Researcher: An aspartate on a strand near the N terminus marks this site on the target, the S4 domain protein YaaA from Bacilli. The binder is a nanobody, numbered sequentially along its chain.

Target sequence: MSDVDIVAIDTEYITLGQLLKALGYIQTGGQAKIYLANYPVILDGQEEQRRGKKLYPGSVVEFPHEGAIYAIRGASASDPLADHHAP

Starting nanobody: QVQLVESGGGLVQPGGSLRLSCAASGFTFEDYIMNWVRQPPGKGLEWVSGITAIGSRTTYADSVEGRFTIIRDNDKKMVYLQMTSLKTEDTAVYYCARYGLSLNGVTPDHEGQGTQVTVSS

Folding the sequences together gives this model.
Amino acid sequence: MSDVDIVAIDTEYITLGQLLKALGYIQTGGQAKIYLANYPVILDGQEEQRRGKKLYPGSVVEFPHEGAIYAIRGASASDPLADHHAP
Amino acid sequence: QVQLVESGGGLVQPGGSLRLSCAASGFTFEDYIMNWVRQPPGKGLEWVSGITAIGSRTTYADSVEGRFTIIRDNDKKMVYLQMTSLKTEDTAVYYCARYGLSLNGVTPDHEGQGTQVTVSS
């Protein structure tokens, strides 16, 4: 069975182009359009090529060319100590 | 309360090897992409390497690929950088960083003092 890796995000969403850069599949945001033209991803079971596509916690992004699967996770849900403040 | 504490730096000769360690606390370490960045003397921060949360993907700057290996141990909350074939150009303060992923960009987040690596004859 394929292992699903995790990408924690600090905001409500990030874009697919930002994910590509964060994972090192591209070095600049401008490269995202070229990458996705050659290597569409699968977002929640649907082919996706738009670099501006919003990715929310709970989204699953498959990279068929890379043989990888990522689950988007919210930082507050995955970091319970960050919500706890002692004086 | 994110804390990242780097160690393992030192003085080595060119061609030598060194293993850097980073101890993480104050966050759910196993959910985050982790990175090494470095600051050469008189220069800004330079990204070196990254590793995904479960370690399924590692990435490297062109200048270090084939010589450096990033490793993580989620049980111990540790990130390592195994460096081999060191060059004088690798001289820098090395920081581990939690990868800050937001609408405003993708930036490293480092909390420690860093660890000095000096490669000199």

Modeller: That aspartate is the target's Asp5, which takes hydrogen bonds from binder residues Thr52, Ala53, Ile54 and Ser56. All structures and outcomes here are computed, with no binding measured.

Researcher: Comment on whether Y32L with Y99A favours or disfavours binding.

Modeller: The pair is predicted to disfavour it strongly. The binder's Tyr32 and Tyr99 rest against target Ala8 and Ala22, respectively. With both rings gone, no reliable complex emerges, perhaps because the smaller replacements leave gaps.

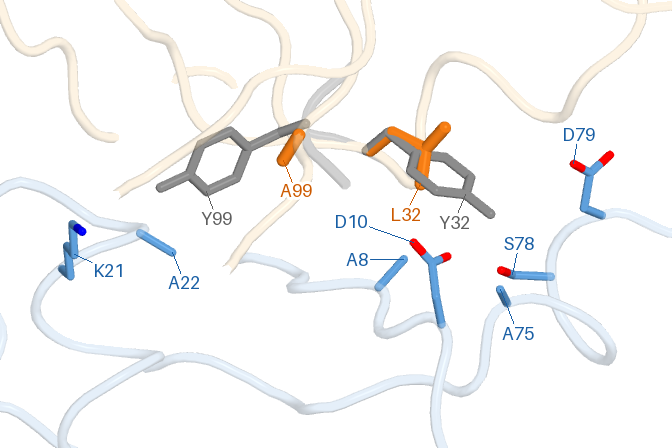
Y32L and Y99A laid onto the earlier pose near target Ala8 and Ala22, with old side chains gray, new ones orange and target residues blue. Only one of the repeated predictions is pictured each time, with dashes for its possible hydrogen bonds; the discussion ignores those that don't recur across predictions.

Researcher: Is the interaction likely to be reinforced by G26L with S56G?

Modeller: No, it is predicted to be undermined, and the placement becomes uncertain. Binder Gly26 has no steady contact, but Ser56 hydrogen-bonds to target Asp5 through backbone and side chain. Losing that hydroxyl may contribute.

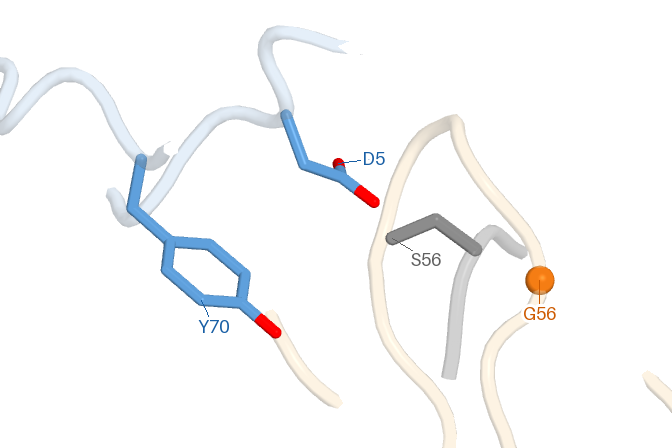
S56G beside target Asp5 and Tyr70.

Researcher: How would I54A with L103P change the interaction?

Modeller: It would weaken it greatly in the prediction, leaving no dependable pose. Binder Ile54 lies against target Asp3 and Asp5, while binder Leu103 meets target Tyr13 and bonds through its backbone to Gln18. Alanine offers less surface and proline constrains the backbone, so either could be responsible.

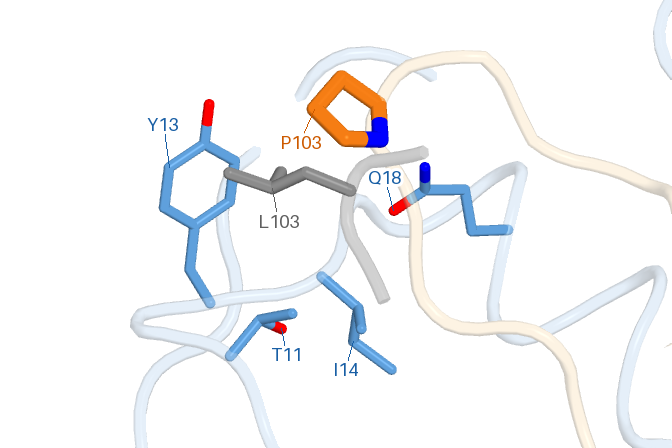
L103P near target Tyr13 and Gln18.

Researcher: Does F27D with R57V favour or disfavour binding?

Modeller: It heavily disfavours modelled binding. Binder Phe27 only grazes target Asp79, but binder Arg57 hydrogen-bonds to the target backbone at Leu23 and Gly24 and leans on Tyr25. Valine's side chain cannot make those bonds, which may be why the candidate has no clear placement.

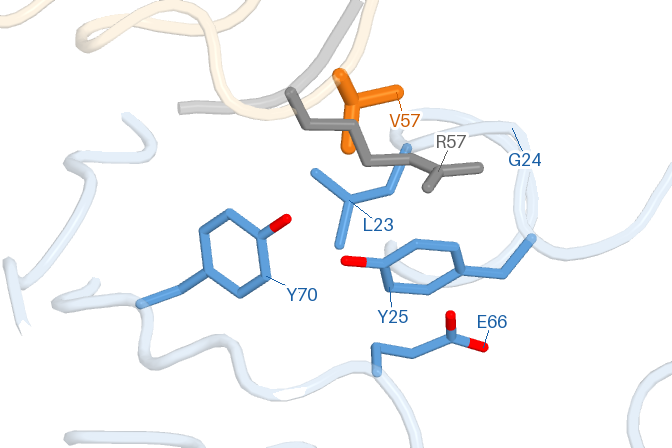
R57V facing target Leu23, Gly24 and Tyr25.

Researcher: Are G55P and G100L likely to reinforce the interaction?

Modeller: No, they are expected to undermine it severely. Binder Gly55 and Gly100 merely brush target Asp5 and Asp10, respectively, so lost contacts hardly explain the unresolved complex. Either glycine may allow a loop shape that its replacement resists.

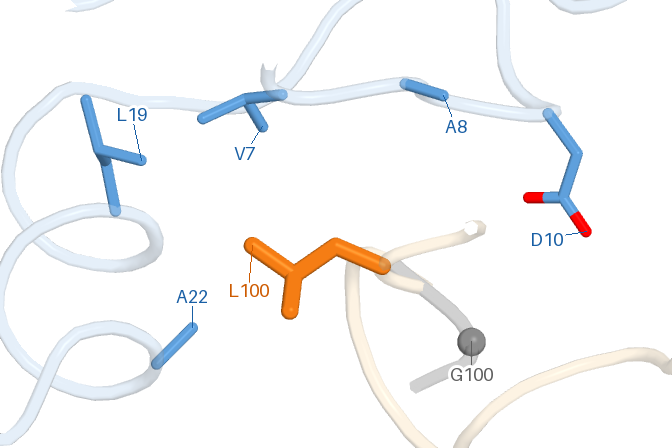
G100L near target Ala8 and Asp10.

Researcher: How would Y99E with L103E change the interaction?

Modeller: It would strengthen the predicted interaction, and both mutations enter the running best. Binder Glu99 keeps the contact with target Ala22. Binder Glu103 keeps the backbone bond to target Gln18, adds one to Thr11, and rests against Thr11 in place of Tyr13. That extra bonding may help, though neither mutation is isolated.

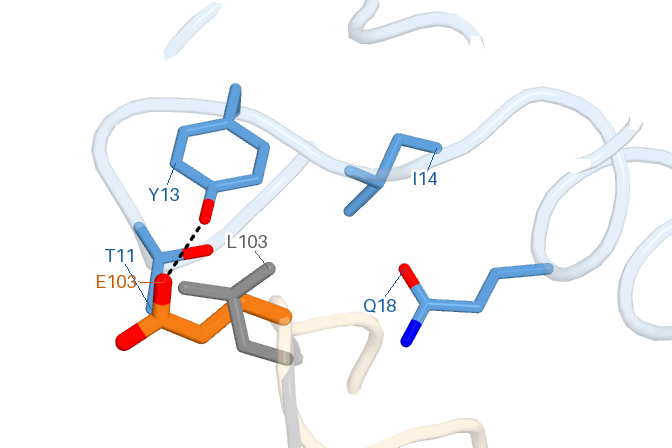
L103E among target Thr11, Tyr13 and Gln18.

Researcher: Comment on whether S56G with R57M favours or disfavours binding.

Modeller: It sharply disfavours computed binding, with no trustworthy pose. Glycine lacks the hydroxyl that reaches target Asp5, and methionine, though long, cannot replace arginine's hydrogen bonds to target Leu23 and Gly24. Both losses plausibly matter.

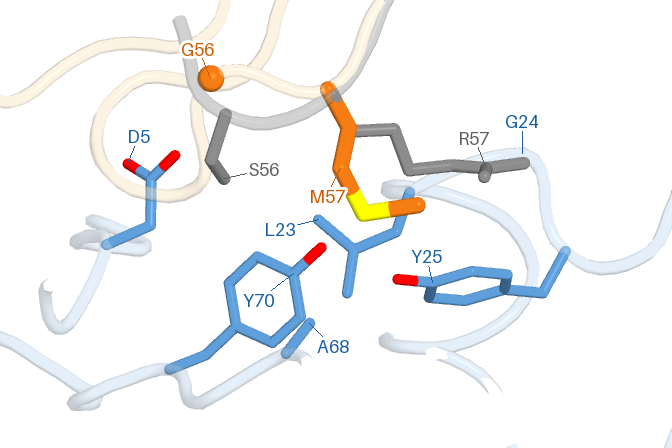
S56G and R57M laid onto the earlier pose near target Asp5, Leu23 and Gly24.

Researcher: Is the interaction likely to be reinforced by V106T?

Modeller: No, it is predicted to be badly undermined. Binder Val106 sits against target Ala22 in this running best, whereas threonine yields no settled complex. The two are similar in shape, which suggests that a hydroxyl is unwelcome in this nonpolar spot.

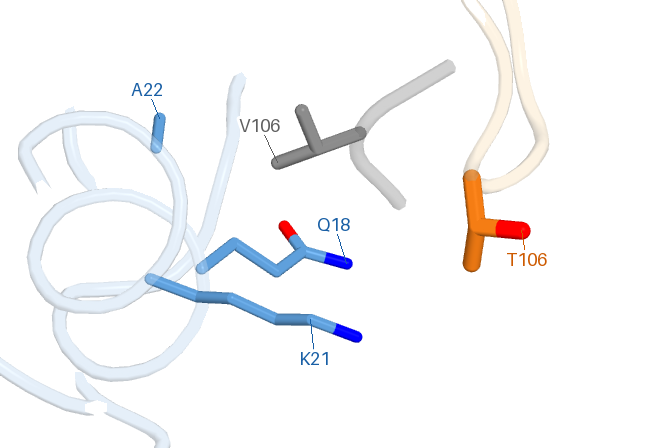
V106T laid onto the earlier pose beside target Ala22.

Researcher: How would T52H with T59L change the interaction?

Modeller: It would weaken it markedly in the model, leaving the docking uncertain. Binder Thr52 hydrogen-bonds to target Asp5, while binder Thr59 only skims target Leu23 and Gly24. Disturbing the aspartate bond is a possible cause, but the pair cannot establish that.

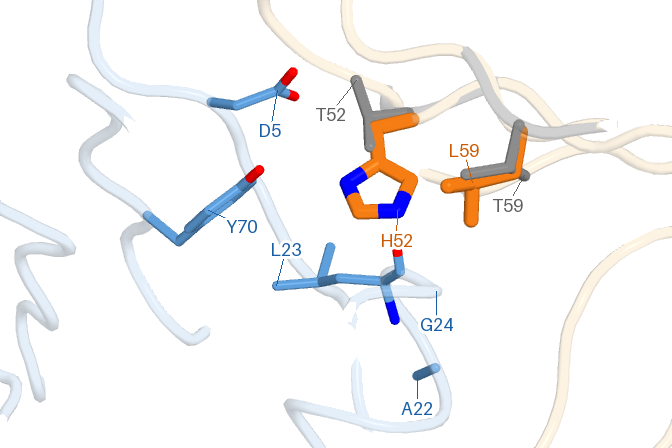
T52H and T59L laid onto the earlier pose near target Asp5, Leu23 and Gly24.

Researcher: Does R57Y with T59I favour or disfavour binding?

Modeller: It is predicted to disfavour binding strongly, with no convincing arrangement. A tyrosine might cover target Tyr25, but probably cannot reproduce arginine's bonds to the neighbouring backbone. Replacing the binder's lightly touching Thr59 may also carry a cost.

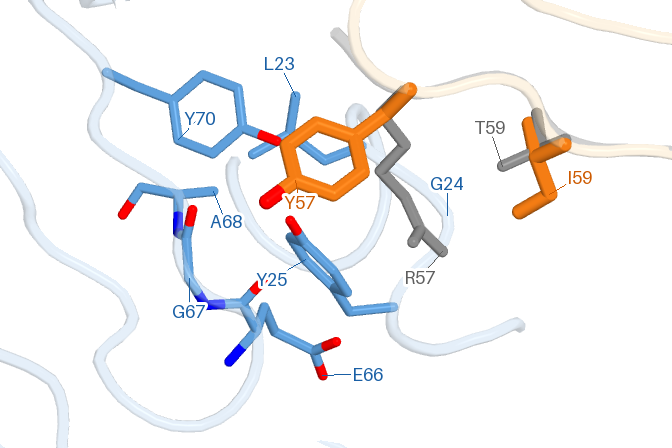
R57Y and T59I laid onto the earlier pose by target Leu23, Gly24 and Tyr25.

Researcher: Is N104G likely to reinforce the interaction?

Modeller: No, the modelled interaction is greatly undermined and loses its defined pose. Binder Asn104 makes only glancing contact with target Gln18, so the contacts do not explain this. Glycine may make the loop too flexible.

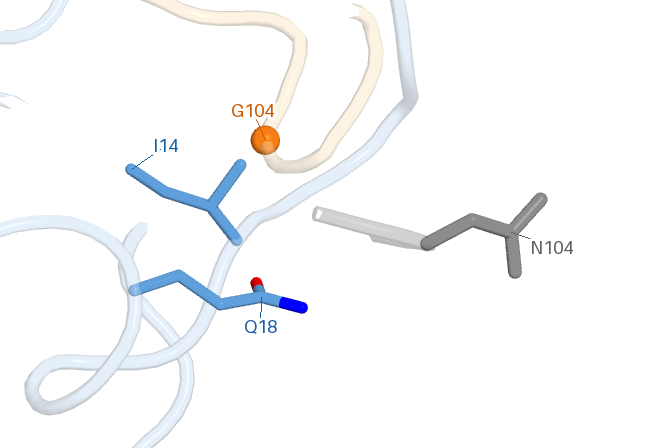
N104G laid onto the earlier pose near target Ile14 and Gln18.

Researcher: How would D109R change the interaction?

Modeller: It is expected to strengthen it, and the mutation joins the running best. Binder Asp109 sits close to target Asp10, another negative charge. Arginine makes no steady contact, so relief of repulsion is the likely benefit. Binder Leu101 also gains a backbone hydrogen bond to that aspartate.

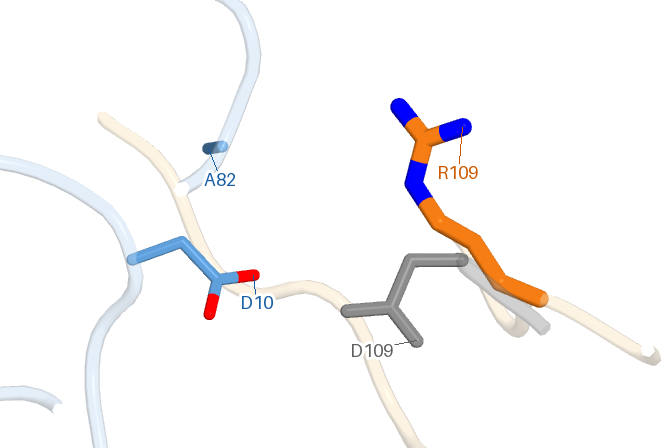
D109R with target Asp10 and Ala82.

Researcher: Comment on whether R57L with E99F favours or disfavours binding.

Modeller: It disfavours predicted binding by a wide margin, and no reliable placement remains. Binder Glu99 by now only brushes target Asp10 and Ala22. Leucine cannot supply arginine's bonds to target Leu23 and Gly24, a plausible cause, although phenylalanine may share the blame.

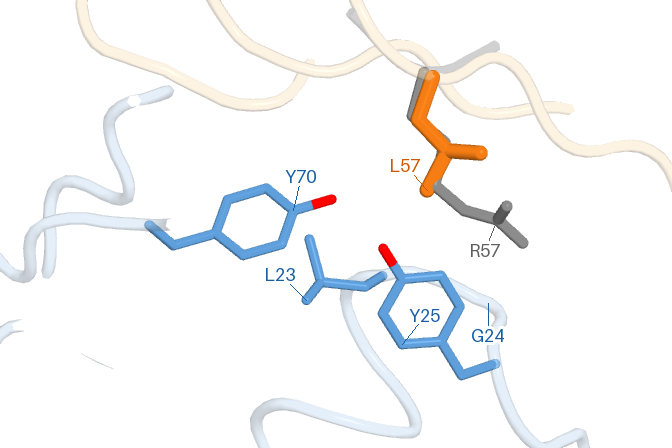
R57L beside target Leu23, Gly24 and Tyr25.

Researcher: Is the interaction likely to be reinforced by G100I with E103L?

Modeller: Yes, it is predicted to be reinforced, and both mutations are carried forward. Where glycine scarcely reaches target Asp10, binder Ile100 nestles against target Ile9, Asp10 and Ala75. The restored binder Leu103 gives up glutamate's hydrogen bond to target Tyr13, but contacts Thr11 and Tyr13 and keeps the backbone bonds to Thr11 and Gln18.

Nearby, binder Leu101 gains target Val7 and Leu19 as packing partners and a backbone pairing with Ala8, while losing its Ile9 contact and a bond to Asp10. Binder Asp31 loses its own backbone pairing with target Ala8. Fuller nonpolar packing may explain the gain, which belongs to the mutations jointly.

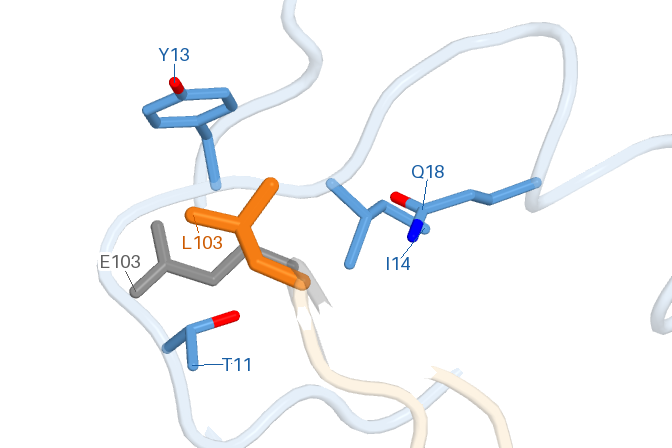
E103L among target Thr11, Tyr13 and Gln18.

Researcher: How would V106I change the interaction?

Modeller: It likely wouldn't change the computed interaction, so valine stays. Binder Val106 has no steady target contact at this stage. Isoleucine reaches target Ala22, and the extra nonpolar bulk seems tolerated without being useful.

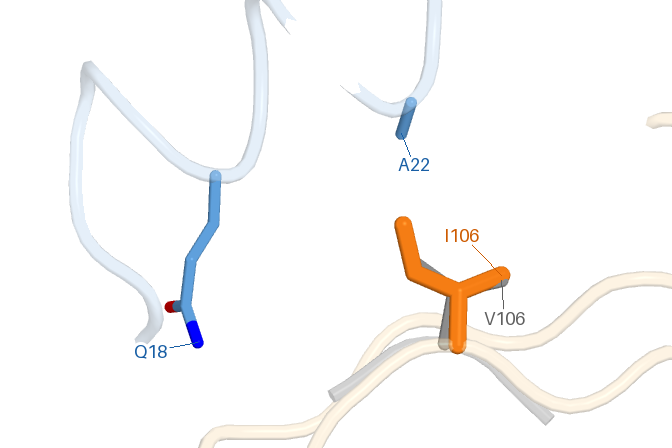
V106I near target Gln18 and Ala22.

Researcher: Does T52H alone favour or disfavour binding?

Modeller: It strongly disfavours modelled binding, even with binder Thr59 intact. Threonine's small hydroxyl group bonds to target Asp5, whereas histidine gives no dependable complex. Its ring probably fits poorly among the binder groups gathered around that aspartate.

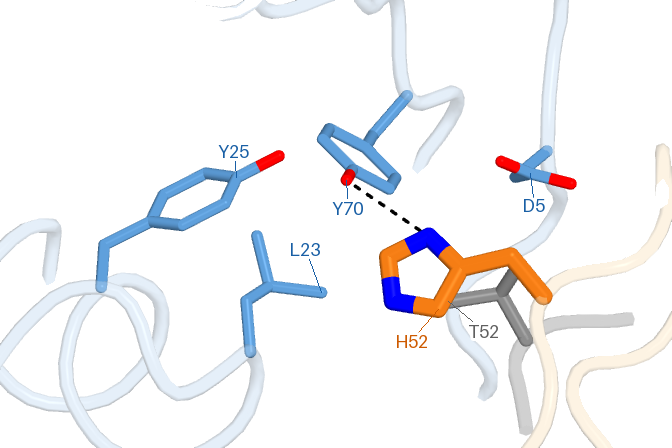
T52H beside target Asp5 and Tyr70.

Researcher: Is Y32F likely to reinforce the interaction?

Modeller: No, the prediction leaves it about as it is, and the running best keeps Tyr32. Either ring rests against target Ala8, suggesting that the hydroxyl adds little.

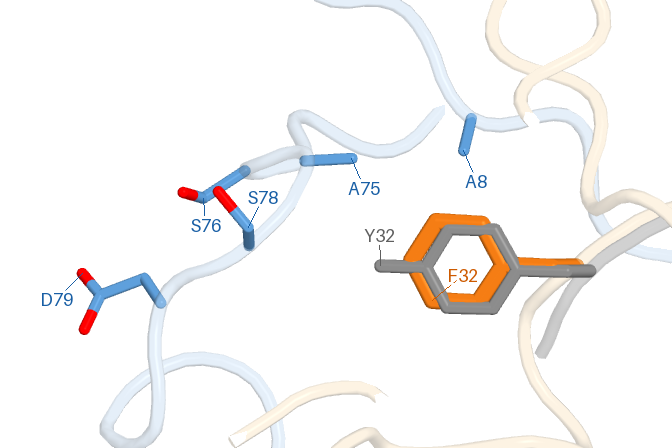
Y32F near target Ala8 and Ala75.

Researcher: How would I100H change the interaction?

Modeller: It would weaken the predicted interaction drastically. Binder Ile100 fits against target Ile9, Asp10 and Ala75, while histidine leaves the pose unresolved. A flat, more polar ring presumably suits that space less well than a branched hydrocarbon.

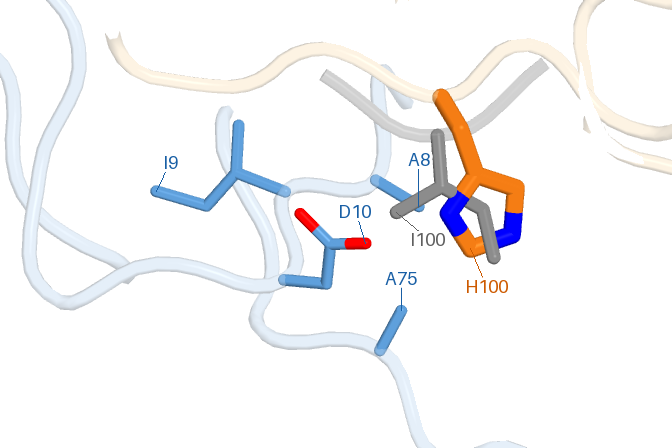
I100H among target Ile9, Asp10 and Ala75.

Researcher: Which candidate ranks best overall?

Modeller: The one carrying Y99E, G100I and D109R, with position 103 back at leucine. It ranks far above the start in predicted binding, and its interface is modelled with confidence.

Its sequence: QVQLVESGGGLVQPGGSLRLSCAASGFTFEDYIMNWVRQPPGKGLEWVSGITAIGSRTTYADSVEGRFTIIRDNDKKMVYLQMTSLKTEDTAVYYCAREILSLNGVTPRHEGQGTQVTVSS

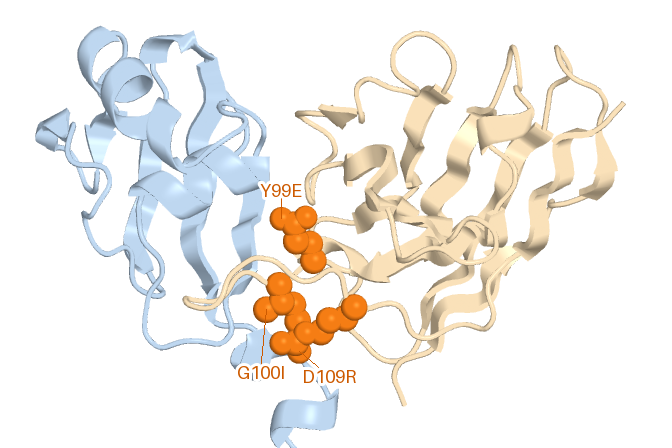
The whole final complex, with the target pale blue, the binder pale orange and side chains that differ from the start as orange spheres.

Researcher: What does this target want from a binder?

Modeller: The predictions favour small hydroxyl side chains at binder positions 52 and 56 around target Asp5, supported by the backbone of binder Ala53 and Ile54. They favour arginine at 57 for the target's Leu23 to Tyr25 stretch, although every replacement there comes with another mutation, and they accept either tyrosine or phenylalanine at 32 over target Ala8.

In the binder's long loop, they favour aliphatic side chains at 100, 101 and 103, with backbone bonds to target Ala8, Asp10, Thr11 and Gln18, though glutamate also serves at 103. They argue against histidine at binder position 52 or 100, glycine at 104, threonine at 106, and a negative charge at 109 beside target Asp10.